The target is the bacterial glycine cleavage system H protein: MSLTYPEDRSYHSEHLWAKAEPDGTMLVGITDYAQDQLGGVIFVDLPTVGEHFKQGVSCASIESVKITSDAIIPVSGEIVAVNEALADAPELLNDSPYDKGWLVRVKPDDADEGGRISAAEYAALVG

The starting design is an 87-residue helical minibinder: ESLREIIREFERRNPELVRRLKRFFRRRPRARRKFARRHAGSEDVSEDELMELVLKHLARVFVRRGLFEPSQEEYLRRIARYLRRNR

Here is the predicted structure of the unmutated complex.
Amino acid sequence: MSLTYPEDRSYHSEHLWAKAEPDGTMLVGITDYAQDQLGGVIFVDLPTVGEHFKQGVSCASIESVKITSDAIIPVSGEIVAVNEALADAPELLNDSPYDKGWLVRVKPDDADEGGRISAAEYAALVG
Amino acid sequence: ESLREIIREFERRNPELVRRLKRFFRRRPRARRKFARRHAGSEDVSEDELMELVLKHLARVFVRRGLFEPSQEEYLRRIARYLRRNR
Repeated sequence: MSLTYPEDRSYHSEHLWAKAEPDGTMLVGITDYAQDQLGGVIFVDLPTVGEHFKQGVSCASIESVKITSDAIIPVSGEIVAVNEALADAPELLNDSPYDKGWLVRVKPDDADEGGRISAAEYAALVG
Repeated sequence: ESLREIIREFERRNPELVRRLKRFFRRRPRARRKFARRHAGSEDVSEDELMELVLKHLARVFVRRGLFEPSQEEYLRRIARYLRRNR
């Protein structure tokens, strides 16, 4: 039952990850810790493609069997894609938080933006 | 046993969850419209119709996942059984 934190991406203290993609966008999702704390996810309210968010702002809402939670965007930028599969399979957030359960894809405002930490630092934060 | 009776009993036994689900969509009209459109093919659904769609959705998720408390589990299984019989 060990939670995992892949080293190929960066993490935000509000429990979302951001993974740089070859095309210059960043993929965004929730961490294994976050999905564990939420319990069974039943709905995800995703933003509209074209919306812009600043790092630290809520970009989505997640309803679980336990609680309603905000997804706090870990990178400033424009939403260029949303995970439409979550409309029919919100449980992908629980089952595959790092792969099939991604939330949004972002075109970053600034490639050099800070505010995210390594997997090791994140693991220490939630441990 | 009708679907409405199963749903009514679920709502009676799980008032806090029902209240939270209603609040979620009341505060998020865009999410409500998207959900209703996807699951009913129409944005024009009543609160009762919306809750029926929600509970059908939860029953689908539960049958595959085992994510719910025992008091919820019994009724979600009955909803899932009803949906299989009436396809």

The site centers on the target's strand residues I42 and F43, with acidic D45, E63, D88 and E91 around them. The binder's L21, F24, F25, F35, V54 and H57 surround F43, while its R20 and R38 form salt bridges with the target's E63 and D88. All structures and binding outcomes here are computed predictions, not laboratory measurements.

Trial 1 makes the binder mutations R30D, F35I and F68W, and is predicted to bind worse. F35 lay against the target's F43, and F68 against its I42 and V65. The mutant cannot be placed reliably, so its contacts are unknown. The starting design remains the working design.

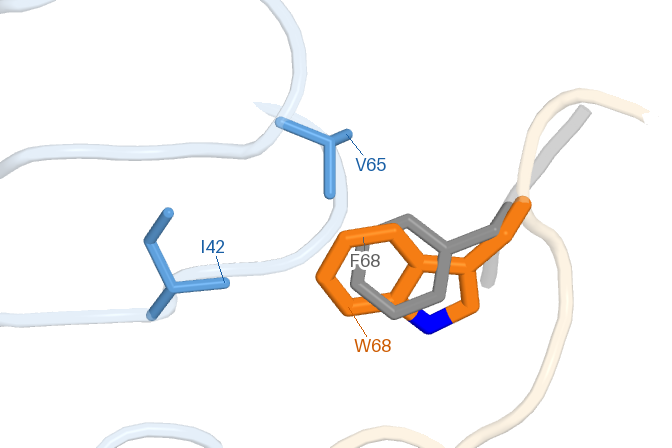
F68W near the target's I42 and V65, with the old side chain gray, the new one orange and target residues blue. The close-ups each come from a single predicted structure, whose polar contacts are dashed; the description keeps to bonds found in a majority of the models.

Trial 2 combines R20L, F24A and R28F, and predicted binding is far worse. Leucine cannot reproduce R20's salt bridge or its hydrogen bonds to the target's S64–K66 backbone. Alanine removes a ring from the target's F43, and phenylalanine cannot hydrogen-bond to its S61. Any of these could matter, and no dependable pose emerges.

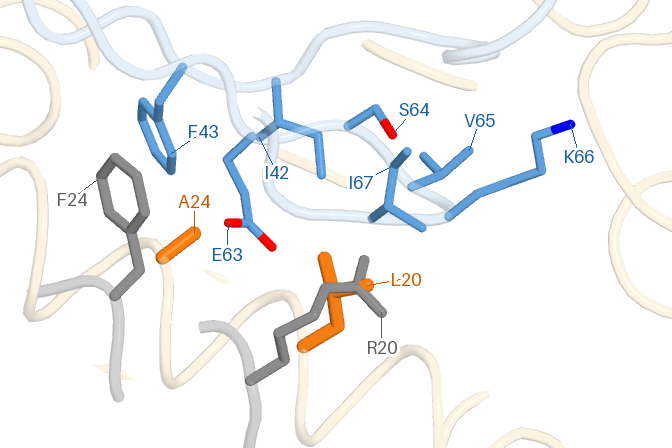
R20L and F24A with the target's I42, F43 and E63 through I67.

Trial 3, K34R in helix 3, is predicted to bind better. Lysine hydrogen-bonded to the backbone of the target's L46. Arginine keeps that bond, adding a salt bridge with the target's D45 and a hydrogen bond to its T48, probably because its broad guanidinium group can serve several partners at once. K34R joins the working design.

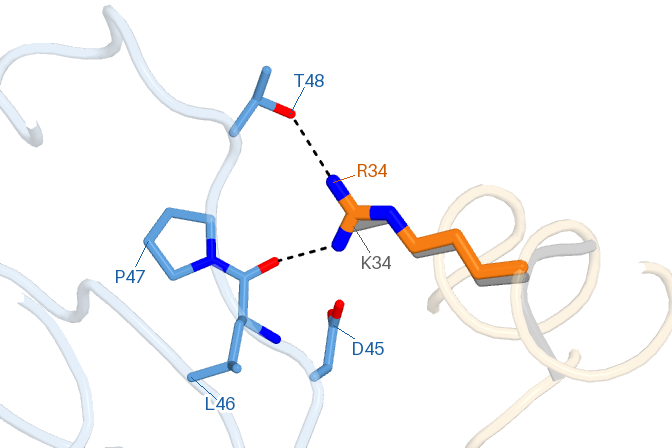
K34R with the target's D45, L46, P47 and T48.

Trial 4 pairs R27E with V61Q and is predicted to bind better. Binder position 27 has no lasting target contact either way. In helix 4, valine rested against the target's P90 and E91, whereas glutamine touches I42 and P90 and hydrogen-bonds to E91 and the V41 backbone. These bonds are a plausible cause, though neither mutation is tested alone. Both are kept.

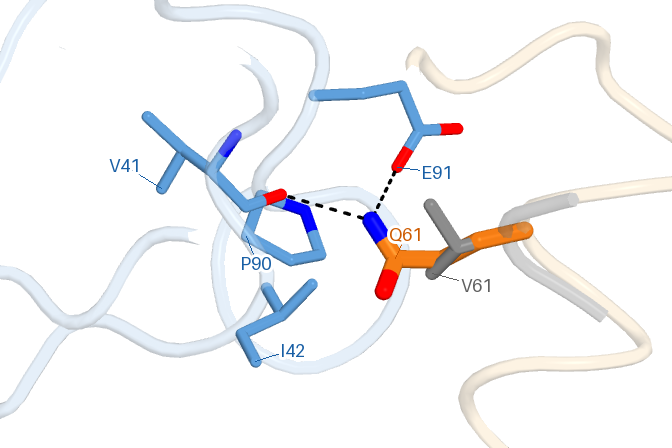
V61Q with the target's V41, I42, P90 and E91.

With L21F in helix 2, trial 5 is predicted to bind far worse. Phenylalanine touches the target's I42 and F43 just as leucine did, but the binder's R34 loses its links to the target's D45 and T48. The bulkier ring may shift how the binder sits.

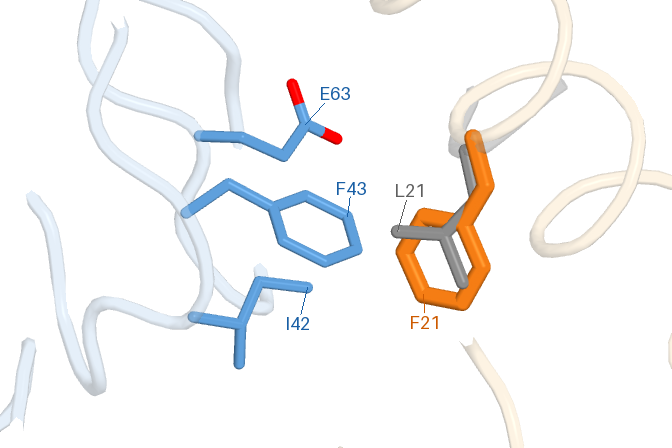
L21F with the target's I42, F43 and E63.

Trial 6 tries L58T in helix 4, and the prediction is far worse binding. Leucine sat against the target's I42, which the shorter threonine only grazes, and the binder's L21 and V54 lose contact with the target's F43. In this setting, threonine seems to loosen the hydrophobic center.

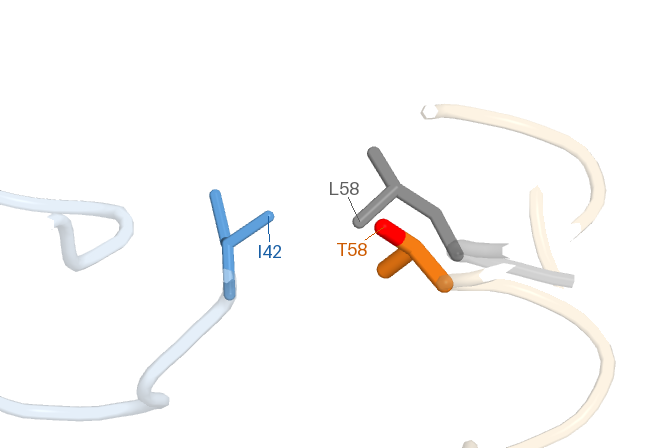
L58T beside the target's I42.

Trial 7 brings F24W and V54M, and is predicted to bind worse. Tryptophan keeps phenylalanine's contacts with the target's F43, E63 and T68 and spreads onto V44, D45, S61 and I62. Methionine, like valine, touches F43. However, the binder's R28 loses its bond to the target's S61, and R34 its links to D45 and T48, which may outweigh the added coverage.

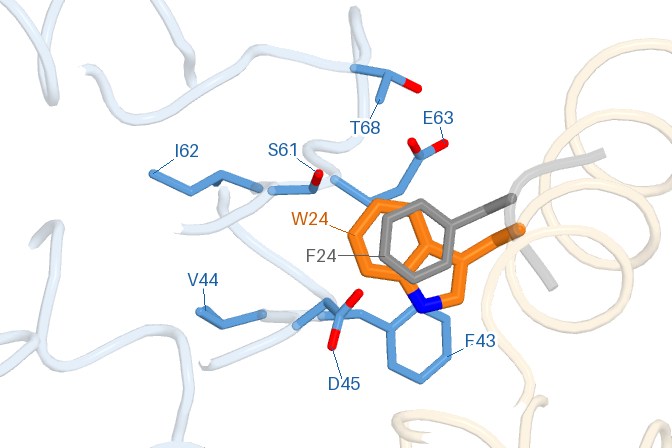
F24W with the target's F43 through D45, S61 through E63, and T68.

Trial 8, F24H with R64F, is predicted to bind far worse. Histidine puts a smaller, more polar ring where F24 met the target's F43. Phenylalanine cannot make R64's salt bridge with the target's E91 or its hydrogen bond to the D88 backbone. The pose is too uncertain to show what replaces them.

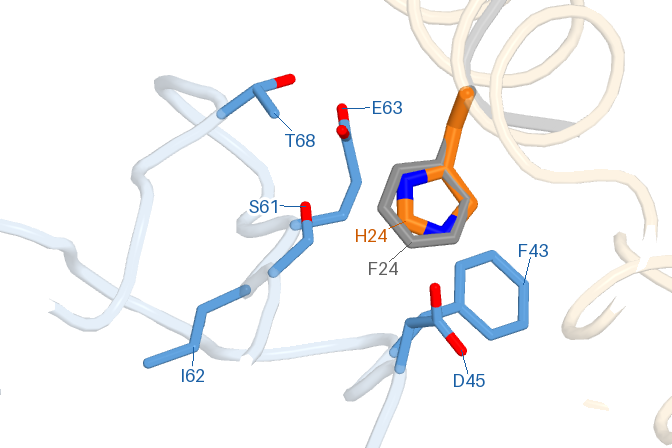
F24H with the target's F43, D45, S61 through E63, and T68.

In trial 9, L21F and R65Q give far worse predicted binding. The binder's R65 had no persistent contact in the working design, and glutamine now touches the target's E91. F21 adds contact with the target's E63, but the binder's R34 again lets go of D45 and T48, as with L21F alone.

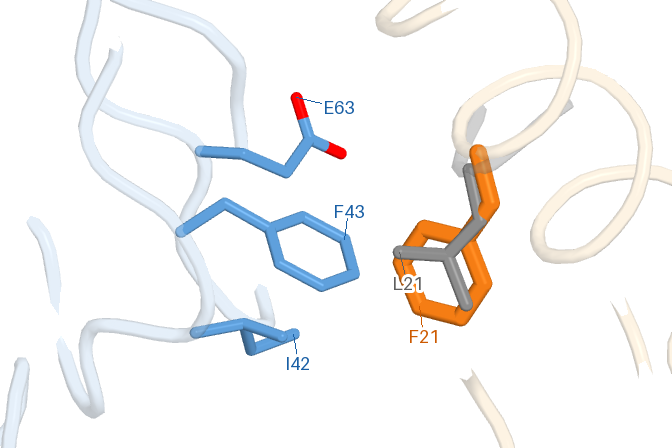
L21F with the target's I42, F43 and E63.

Trial 10 combines L21F, V54M and L58T, and is predicted to bind far worse. The binder's F21 and M54 still meet the target's F43, but T58 hardly reaches I42, and R34 loses the same links. Shrinking position 58 does not appear to compensate for enlarging the other two.

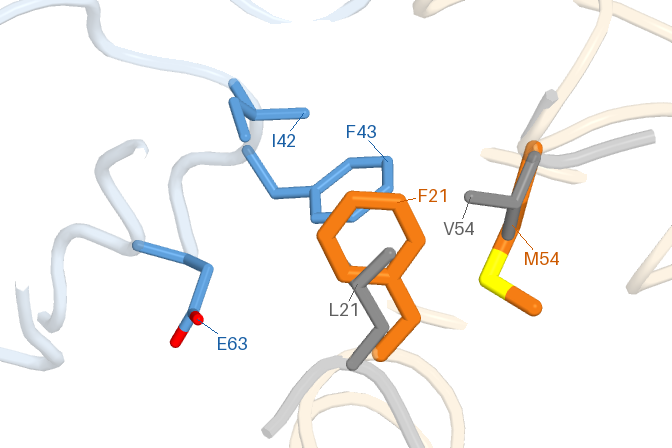
L21F and V54M with the target's I42, F43 and E63.

For trial 11, F24W with R65Q, binding is predicted to be worse. Tryptophan extends onto the target's V44 and D45, and glutamine touches its E91. No contact is clearly lost, so the contacts do not explain the decline.

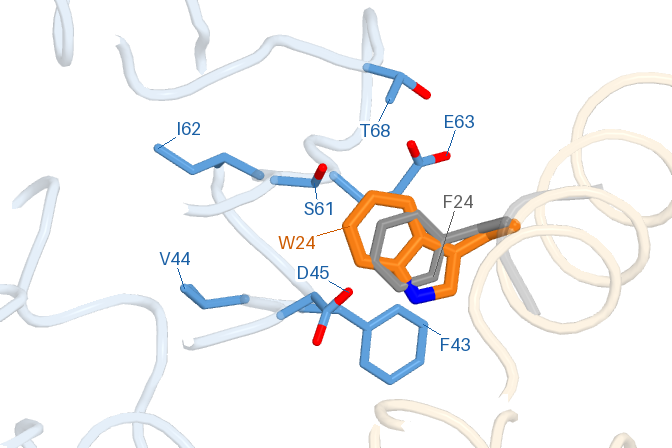
F24W with the target's F43 through D45, S61 through E63, and T68.

Trial 12 makes L53A and V54M in helix 4, and is predicted to bind far worse. Binder position 53 stays clear of the target, and position 54 still touches the target's F43. The interface offers no explanation, though losing leucine might weaken the binder's own fold.

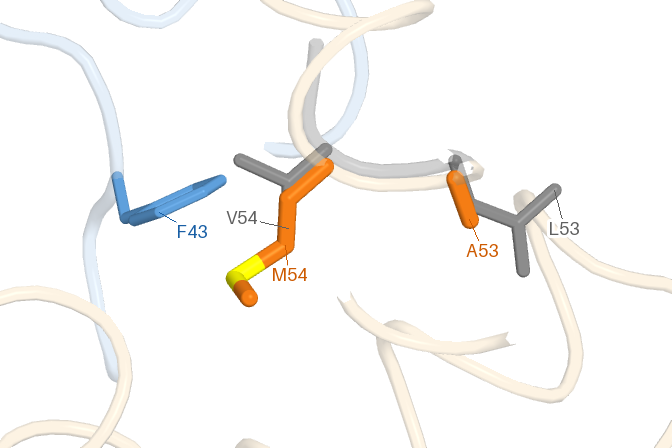
L53A and V54M near the target's F43.

Trial 13, with F24W, R26E and R65Q, is predicted to bind far worse. It differs from trial 11 only by R26E in helix 2, where neither side chain holds on to the target. The binder's R34 loses the target's D45 and T48. Charge reversal near an acidic surface could be responsible, but R27E was accommodated next door, so net charge alone is a poor guide.

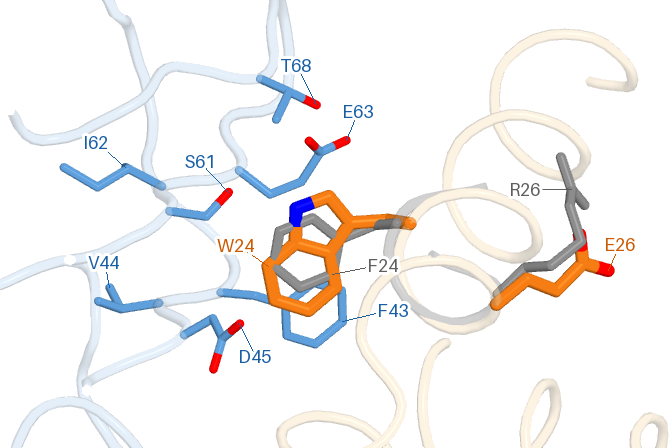
F24W and R26E with the target's F43 through D45, S61 through E63, and T68.

Trial 14 introduces R38F and L67H, and predicted binding is worse. In helix 3, phenylalanine keeps arginine's contact with the target's A87 and D88 but forfeits the D88 salt bridge, a possible cost. In the binder's loop, leucine touched the target's N94, while histidine touches G40.

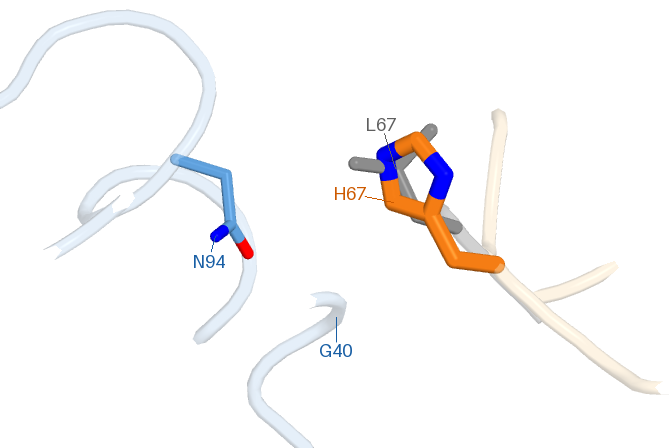
L67H with the target's G40 and N94.

Trial 15 combines F24W, L58T and R65Q, and is predicted to bind better. Tryptophan covers its wider patch and hydrogen-bonds to the target's S61. Threonine now sits against the target's I42, and the binder's Q65 takes over the bond to the V41 backbone from Q61, which also loses its bond to E91. Only L58T separates this from trial 11, so a mutation unfavorable alone helps here, perhaps by letting the other two settle into place. All three enter the working design.

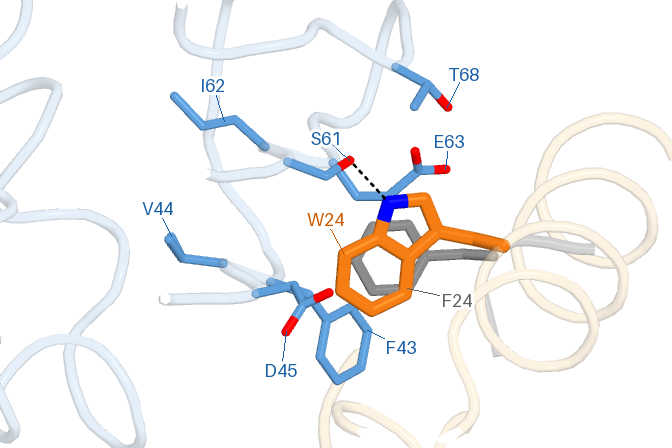
F24W with the target's F43 through D45, S61 through E63, and T68.

Trial 16, D48E with L50F in helix 4, is predicted to bind far worse. Neither original residue held a target contact, and the new glutamate does not either. Phenylalanine reaches the target's F43, but the binder's W24 loses its bond to S61 and its contact with T68, suggesting that the extra ring disturbs the fit.

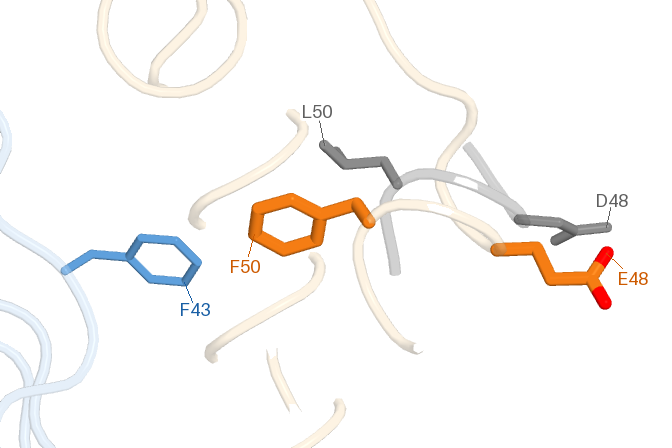
L50F and D48E near the target's F43, with the old binder laid onto the new pose.

The best design comes from trial 15 and carries F24W, R27E, K34R, L58T, V61Q and R65Q. It has a confidently modelled interface and is predicted to bind far better than the start. Its sequence is: ESLREIIREFERRNPELVRRLKRWFRERPRARRRFARRHAGSEDVSEDELMELVLKHTARQFVRQGLFEPSQEEYLRRIARYLRRNR

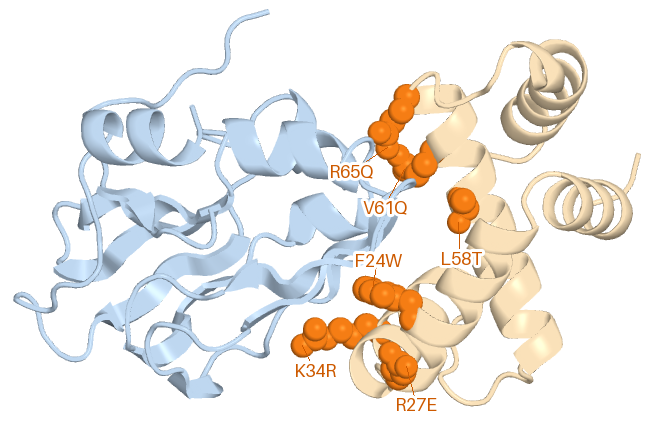
The final complex, with the target pale blue, the binder pale orange and side chains that differ from the start as orange spheres.

The predictions favor a closely fitted, mostly hydrophobic cover for the target's F43, supplied by binder residues L21, W24, F25, F35, V54 and H57. Tryptophan at 24 and threonine at 58, against the target's I42, are favored only when combined with each other and Q65.

Around this center, the predictions favor binder arginines: R20 at the target's E63, R30 and R34 at D45, R38 at D88 and R64 at E91. Of these, only R34 is supported by a mutation made alone. Glutamines at binder positions 61 and 65 suit the edge formed by the target's V41, P90 and E91.

The predictions argue against phenylalanine at binder position 21 and glutamate at 26. From combined mutations, they also caution against extra bulk at 50 or 54, smaller side chains at 24, and hydrophobic replacements for the salt-bridging arginines.